# Minibinder substitutions against a hydroxymethyldihydropteridine diphosphokinase

The target was 2-amino-4-hydroxy-6-hydroxymethyldihydropteridine diphosphokinase from an unclassified member of Candidatus Margulisiibacteriota.

Target sequence: MIKAFLSLGSNLGDKELNIKKAIEALQTAKGIDIMMVSNCYETLPEGGGRNQPFFLNNAVEILTTLTPHELLEKAQEIESNLGRTNKNDYSPRIIDIDIVLYGEDIIIEEDLTIPHPLMHERLFVLEPLYEIAPDAIHPVMGETVEKLLHQLQNGYGIYN

Starting binder sequence: MKISEKVRKQIVKFSDEVSEEVSKMDDYEDIKKFLYKKGKEHLEKIEESGIEFTEKEKLMFLYLGIVFILVIGKFYPPGTMKEAFDDFLKKINN

In silico complex, binder last:
Amino acid sequence: MIKAFLSLGSNLGDKELNIKKAIEALQTAKGIDIMMVSNCYETLPEGGGRNQPFFLNNAVEILTTLTPHELLEKAQEIESNLGRTNKNDYSPRIIDIDIVLYGEDIIIEEDLTIPHPLMHERLFVLEPLYEIAPDAIHPVMGETVEKLLHQLQNGYGIYN
Amino acid sequence: MKISEKVRKQIVKFSDEVSEEVSKMDDYEDIKKFLYKKGKEHLEKIEESGIEFTEKEKLMFLYLGIVFILVIGKFYPPGTMKEAFDDFLKKINN
Repeated sequence: MIKAFLSLGSNLGDKELNIKKAIEALQTAKGIDIMMVSNCYETLPEGGGRNQPFFLNNAVEILTTLTPHELLEKAQEIESNLGRTNKNDYSPRIIDIDIVLYGEDIIIEEDLTIPHPLMHERLFVLEPLYEIAPDAIHPVMGETVEKLLHQLQNGYGIYN
Repeated sequence: MKISEKVRKQIVKFSDEVSEEVSKMDDYEDIKKFLYKKGKEHLEKIEESGIEFTEKEKLMFLYLGIVFILVIGKFYPPGTMKEAFDDFLKKINN
């Protein structure tokens, strides 16, 4: 079994309910055991502006027997199923499920890059992760989530 | 983090080779898939040239090459990738 971390986000409809439904779907999935669930955090969309809809984001720690690609397929299945209950022309942002870390592995496939390429630049990823796993290691950068969050909050991120 | 000089040089060379095409692309997923394909091709050229990469060096080349371009390199003009990558490394080593 491998420890992995997911980032969940919603900016449409009942955002808390959408995240809750995604977590329930993950919990019932074969090969996934949920270990920790962070609180939800409110964030402005990228590009930020006043009066724009915000995201709710959280982080989930799992233990899994699924391979990285199988976990991706399961995440995409859950996103699709929750999005298919909504017939609006809105984006698939009802729920986004991203694989952030998969053990300490570096995984590069055509449709999958782990660690997530932008995680170190995103407060909405790092803040919830810090709550549940401050000591988790980014295997490429060799830094803890705590250190990456501190660096981003102090303006040392790659894009300020 | 430290990366070997041979990995660093190849990331810069790769980035210079793909920067023109990437500058014409707008979609994140399309750029990511393009970089994966071109990065794999670049690794094949490295093997054909007789430069030996360990499996870890191949992963570091491909991961850092993709991430660098997605985060900062796609915004830099062709021919400036050495300076851009040096800046990238300074920030992630800080």

All structures and outcomes here were computed, and none was measured.

## 1. Round one: Y28L

Relative to the starting binder, the first lead, Y28L was likely neutral for binding. In the binder's second helix, tyrosine and leucine both rested against target L118, suggesting that a nonpolar surface sufficed without the ring or hydroxyl. Elsewhere, binder L59 settled onto target I106 and I108, while binder M60 left target V140. The substitution was not kept.

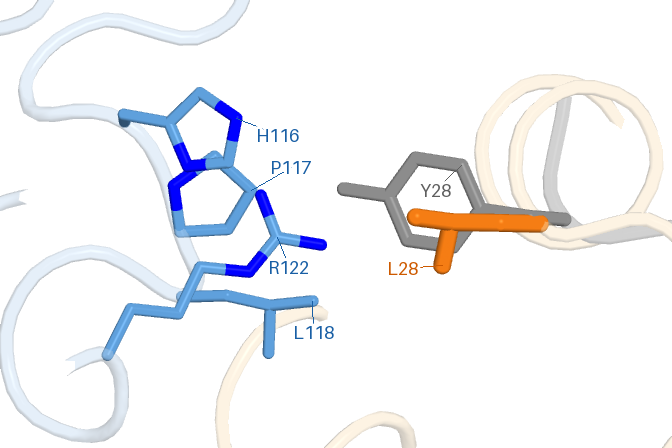
Y28L near target H116, P117, L118 and R122, with the old side chain gray, the new one orange and target residues blue. Here and below, any dashes link polar atoms that lie close in one sampled model; only those that persist from model to model count as bonds in the text.

## 2. Round two: V71L

The V71L form was predicted to grip the target about as tightly as the current lead. Valine, in the binder's third helix, only grazed target P117, L118, H120 and E121. The longer leucine made firmer contact with L118 and E121, but extra hydrocarbon beside a charged residue may have offered little. V71 stayed.

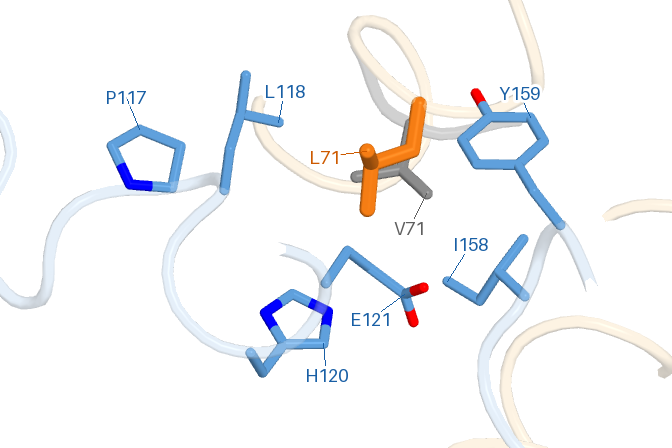
V71L beside target P117, L118, H120 and E121.

## 3. Round three: V67A

With V67A, the binder was predicted to grip the target worse. Both side chains, in the third helix, lay against target P117, but alanine's single methyl group presumably covered less of the proline ring. Binder Y63 gained contact with P117 and a hydrogen bond to the backbone of target H116, while binder N94 lost its backbone hydrogen bond to target Q151. Valine was retained.

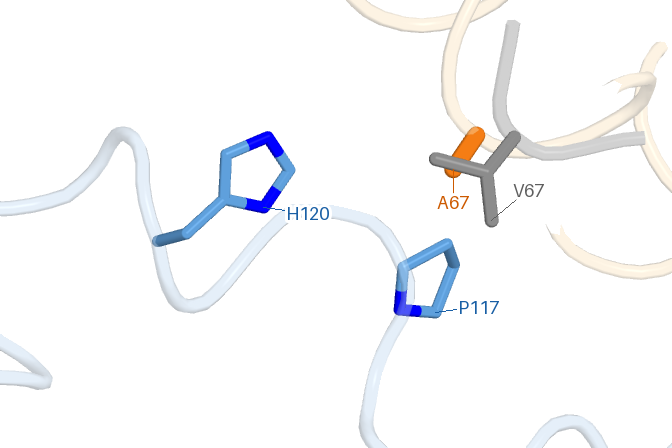
V67A near target P117 and H120.

## 4. Round four: K91T

The binding outlook for K91T was likely neutral. Lysine, in the binder's fourth helix, had no consistent target partner at this stage. Threonine touched target I158, a plausible match for its methyl group, but this small nonpolar contact brought no predicted advantage and was not adopted.

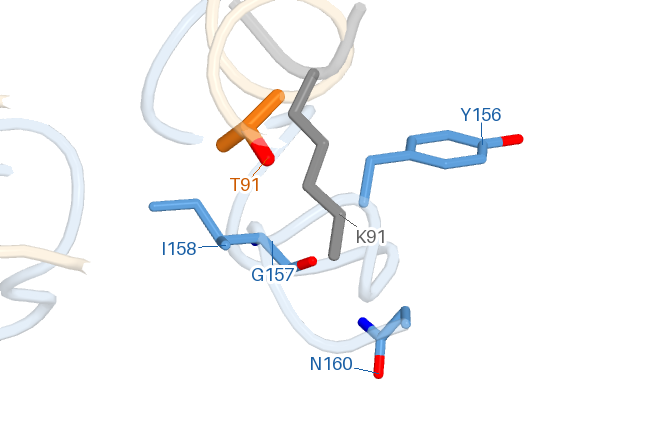
K91T near target Y156, G157, I158 and N160.

## 5. Round five: Y36R

Y36R was likely highly detrimental to binding relative to the current lead. Tyrosine, in the binder's second helix, had lain across target I108, E109 and E110. With arginine, the binder could not be placed reliably, so there were no new contacts to interpret. A positive charge might seem suited to the glutamates, but this patch probably depended more on a flat ring covering the isoleucine and the glutamates' carbon stems. Y36 stayed.

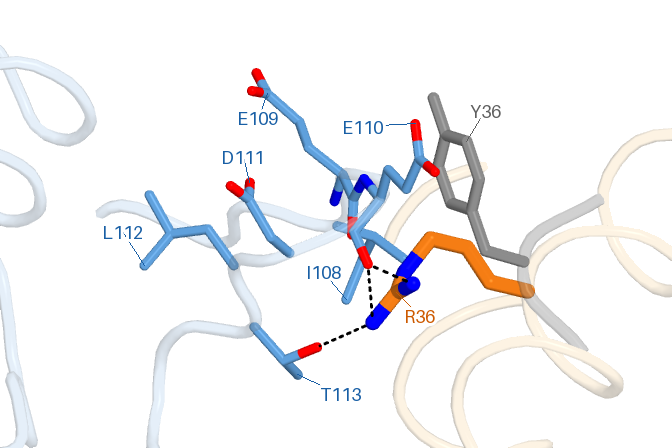
Y36R near target I108, E109, E110 and T113.

## 6. Round six: L64W

The L64W form was expected to hold the target about as tightly as the current lead. From the third helix, leucine touched target V140, and tryptophan extended that contact to M141. The hydrogen bond from binder N94 to target Q151 disappeared. This nonpolar loop apparently had room for a large ring without rewarding it here, and leucine was retained.

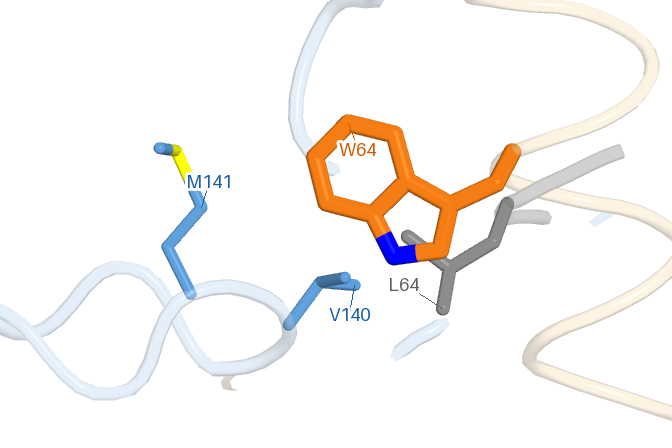
L64W beside target V140 and M141.

## 7. Round seven: Y36D and I72V

With Y36D and I72V together, the binder was predicted to grip far worse, and no dependable complex emerged. Aspartate removed the ring from target I108, E109 and E110 and introduced a negative charge that the glutamates would be expected to repel. Binder I72, in the third helix, had made no lasting target contact. Y36D was therefore the stronger suspect, although the pairing left its share uncertain. Both were discarded.

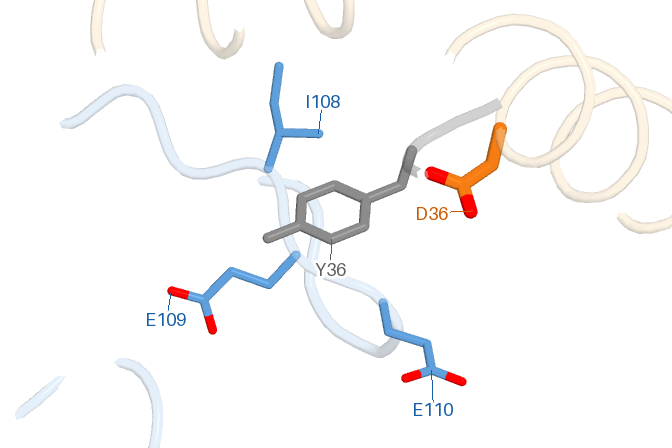
Y36D near target I108, E109 and E110.

## 8. Round eight: L59F

For L59F, the binding outlook was likely strongly negative. Leucine, in the third helix, only brushed target I106 and I108, yet phenylalanine left the binder without a credible placement. So light a contact did not explain the size of the loss. The rigid ring may have crowded the interface or the binder's own helices. L59 stayed.

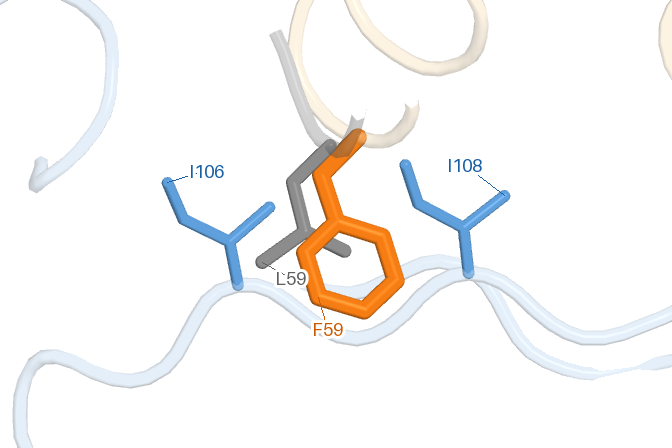
L59F near target I106 and I108.

## 9. Round nine: K33R and L70W

Together, K33R and L70W were likely detrimental to binding. In the second helix, lysine and arginine alike just skimmed target E110. In the third, leucine had sat against target P117, whereas tryptophan only grazed target Y159. Binder Y28 also left target L118, while binder L59 and V71 gained contacts with target I106 and Y159, respectively. Tryptophan may have been too bulky to sit beside the proline, but its effect was not isolated. Neither substitution was kept.

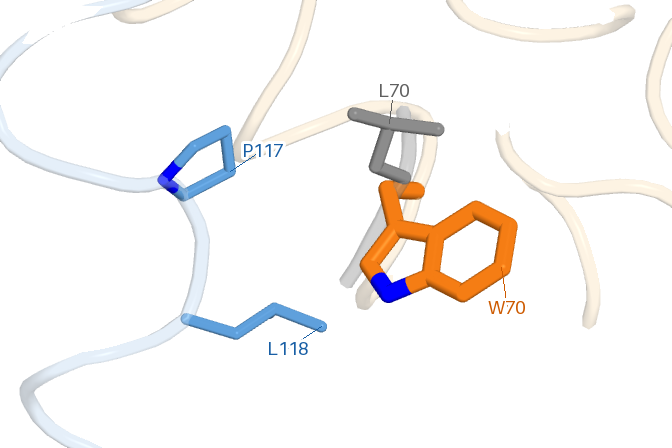
L70W near target P117 and L118.

## 10. Round ten: M60Y

The M60Y form was predicted to bind about as tightly as the current lead. Methionine, in the third helix, touched target V140. Tyrosine instead met target I106, as did neighboring binder L59. Exchanging one nonpolar partner for another appeared to be an even trade, and the starting binder remained the lead.

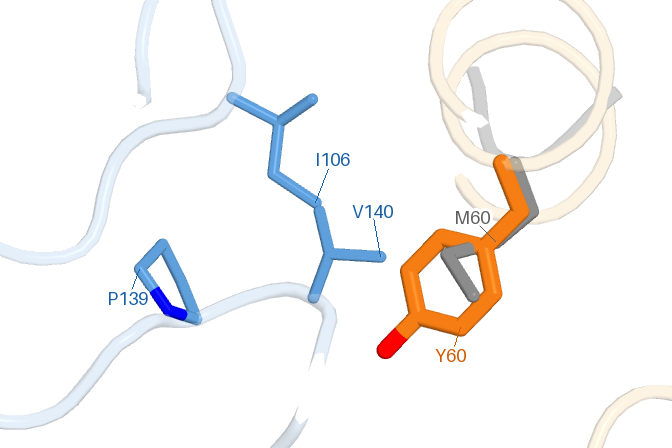
M60Y near target I106, P139 and V140.

## 11. Round eleven: I66M

With I66M, the binder was predicted to grip the target better. Isoleucine, in the third helix, had made only glancing contact with target I108. Methionine settled against T113 on a target strand. Its longer, flexible, unbranched side chain probably reached surface that isoleucine could not, and methionine also tends to suit helices better. This design became the current lead.

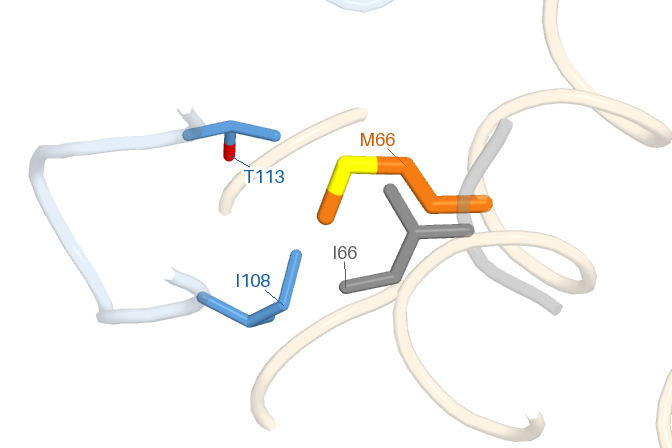
I66M beside target I108 and T113.

## 12. Round twelve: N94W

The binding outlook for N94W was likely positive. In the current lead, the binder's C-terminal asparagine only brushed target K147 and Q151. Tryptophan lay against target V140, plausibly replacing a loose polar contact with the burial of nonpolar surface. The predicted gain came even though binder M1 left target M141 and binder Y63 left target H138. N94W was carried forward with I66M.

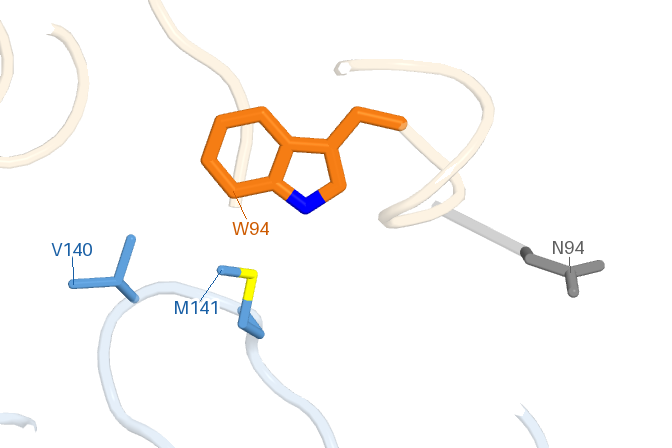
N94W near target V140 and M141, with the old binder superimposed on the new pose.

## 13. Round thirteen: Q10E and K91R

Relative to the current lead, Q10E and K91R together were likely beneficial for binding. Neither glutamine nor glutamate at position 10, in the first helix, engaged the target consistently. Binder K91 had by now come to rest against target E121, forming a salt bridge. Arginine preserved both interactions and added contact with target Y156, a suitable partner for its flat guanidinium group. Binder Y63 also regained target H138. The contacts pointed toward K91R, but neither substitution was tested alone. Both entered the current lead.

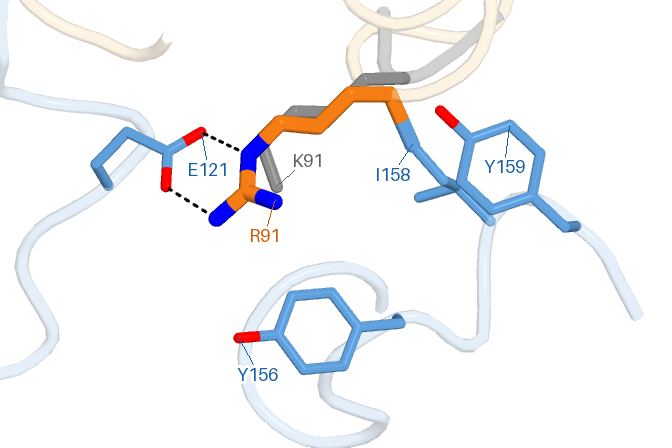
K91R beside target E121, Y156, I158 and Y159.

## 14. Round fourteen: N93T

The N93T form was predicted to grip the target far less tightly. In the binder's C-terminal tail, asparagine and threonine each only grazed target Q151. Binder R91 lost its close packing against target E121, while binder M1 gained contact with target V140. These shifts did not readily explain so large a drop. Branched threonine may have disfavored the backbone shape that positioned R91 and W94. N93 stayed.

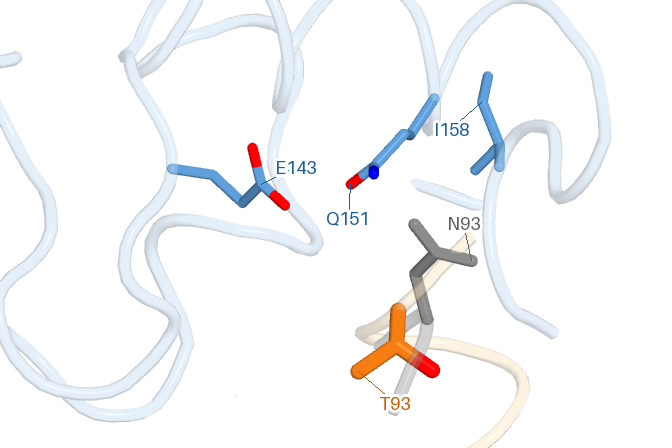
N93T near target E143, Q151 and I158.

## 15. Round fifteen: D27N

With D27N, the binder was expected to grip about the same. Neither side chain at this binder loop position had a stable target contact, which probably explained why removing the charge mattered little. The current lead was unchanged.

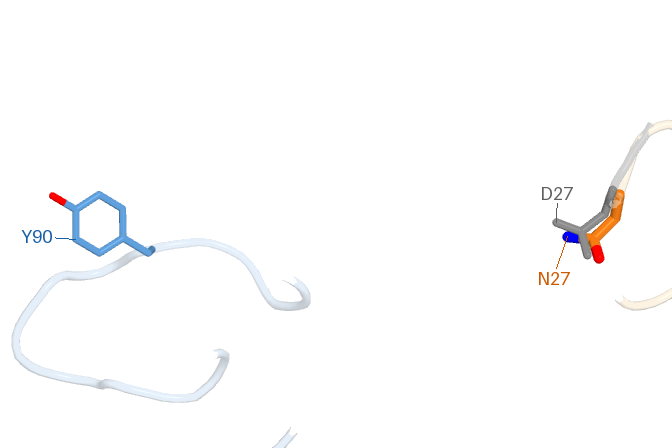
D27N with target Y90.

## 16. Round sixteen: M66H

The binding outlook for M66H was likely negative. Histidine met target I108 instead of methionine's partner, T113, and binder R91 no longer fitted snugly against target E121. The stiffer, more polar ring seemed a poor replacement for methionine's flexible reach. As with the original isoleucine, facing I108 went with weaker predicted binding. M66 was retained.

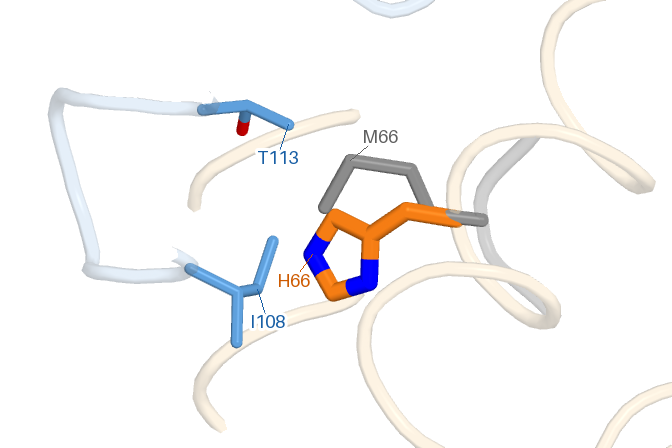
M66H beside target I108 and T113.

## 17. Round seventeen: Y36F

Y36F was likely neutral for binding relative to the current lead. Phenylalanine covered target I108, E109 and E110 just as tyrosine had. Set beside the arginine and aspartate designs, this suggested that the ring mattered and the hydroxyl was dispensable. Tyrosine stayed.

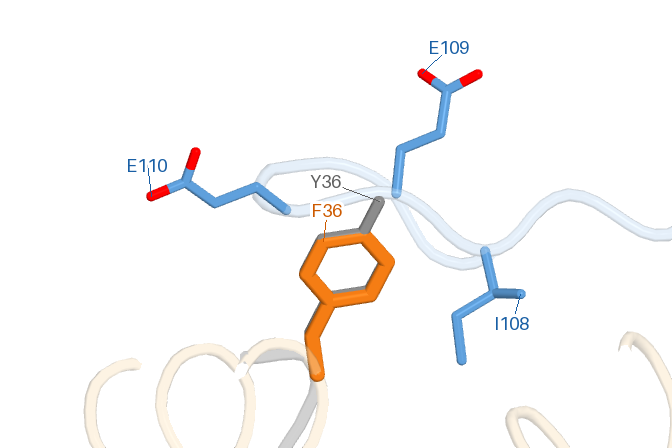
Y36F beside target I108, E109 and E110.

## 18. Round eighteen: M66T and L70V

The form carrying M66T and L70V was predicted to bind far less tightly. Threonine gave up target T113 and barely reached I108, while valine gave up target P117 and barely reached L118. Binder R91 again lost packing against target E121. Both replacements were shorter and branched near the backbone, so they probably left gaps and may have weakened the third helix. Their separate effects were unresolved, and neither was kept.

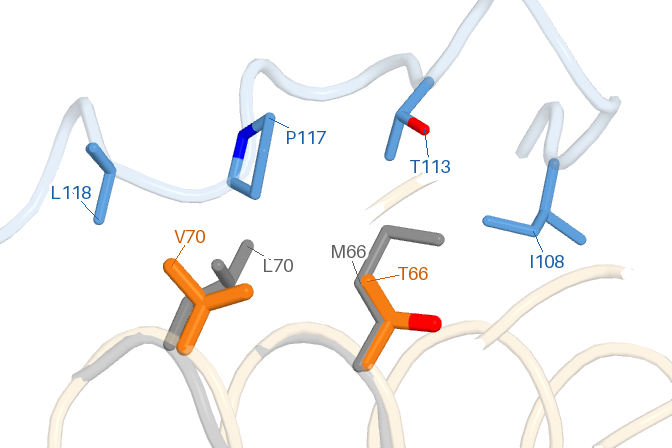
M66T and L70V near target I108, T113, P117 and L118.

## The final design and what the target favored

The best design came from round thirteen and carried Q10E, I66M, K91R and N94W. It had a confidently modelled interface and was predicted to bind far better than the starting binder.

Final binder sequence: MKISEKVRKEIVKFSDEVSEEVSKMDDYEDIKKFLYKKGKEHLEKIEESGIEFTEKEKLMFLYLGMVFILVIGKFYPPGTMKEAFDDFLKRINW

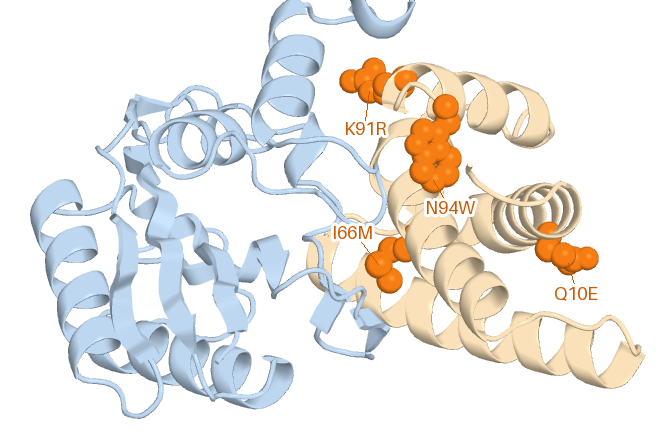
The whole final complex, with the target pale blue, the binder pale orange and side chains that differ from the start as orange spheres.

The predictions favored a largely nonpolar interface centered on the binder's third helix. Binder Y63, never substituted, spanned target I106, I108, T113, P115, H138 and V140 and hydrogen-bonded to the P115 backbone. Around it, the preferred side chains were flexible methionine at 66 for target T113, and valine at 67 and leucine at 70 for target P117. Binder position 36 called for an aromatic ring, tyrosine or phenylalanine, over target I108 through E110.

Toward the binder's C terminus, the predictions favored tryptophan at 94 against target V140. Arginine at 91 suited target E121 and Y156, although its apparent benefit was never separated from Q10E. Binder positions 27, 28, 60, 64 and 71 tolerated the replacements tried, without predicted gain.

The predictions argued against charge at binder position 36, phenylalanine at 59, alanine at 67, histidine at 66 and threonine at 93. Paired substitutions also cautioned against shortening 66 and 70 or putting tryptophan at 70. Light contact did not make a position safe to change: L59 and N93 hardly touched the target when replaced, yet both substitutions brought large predicted losses.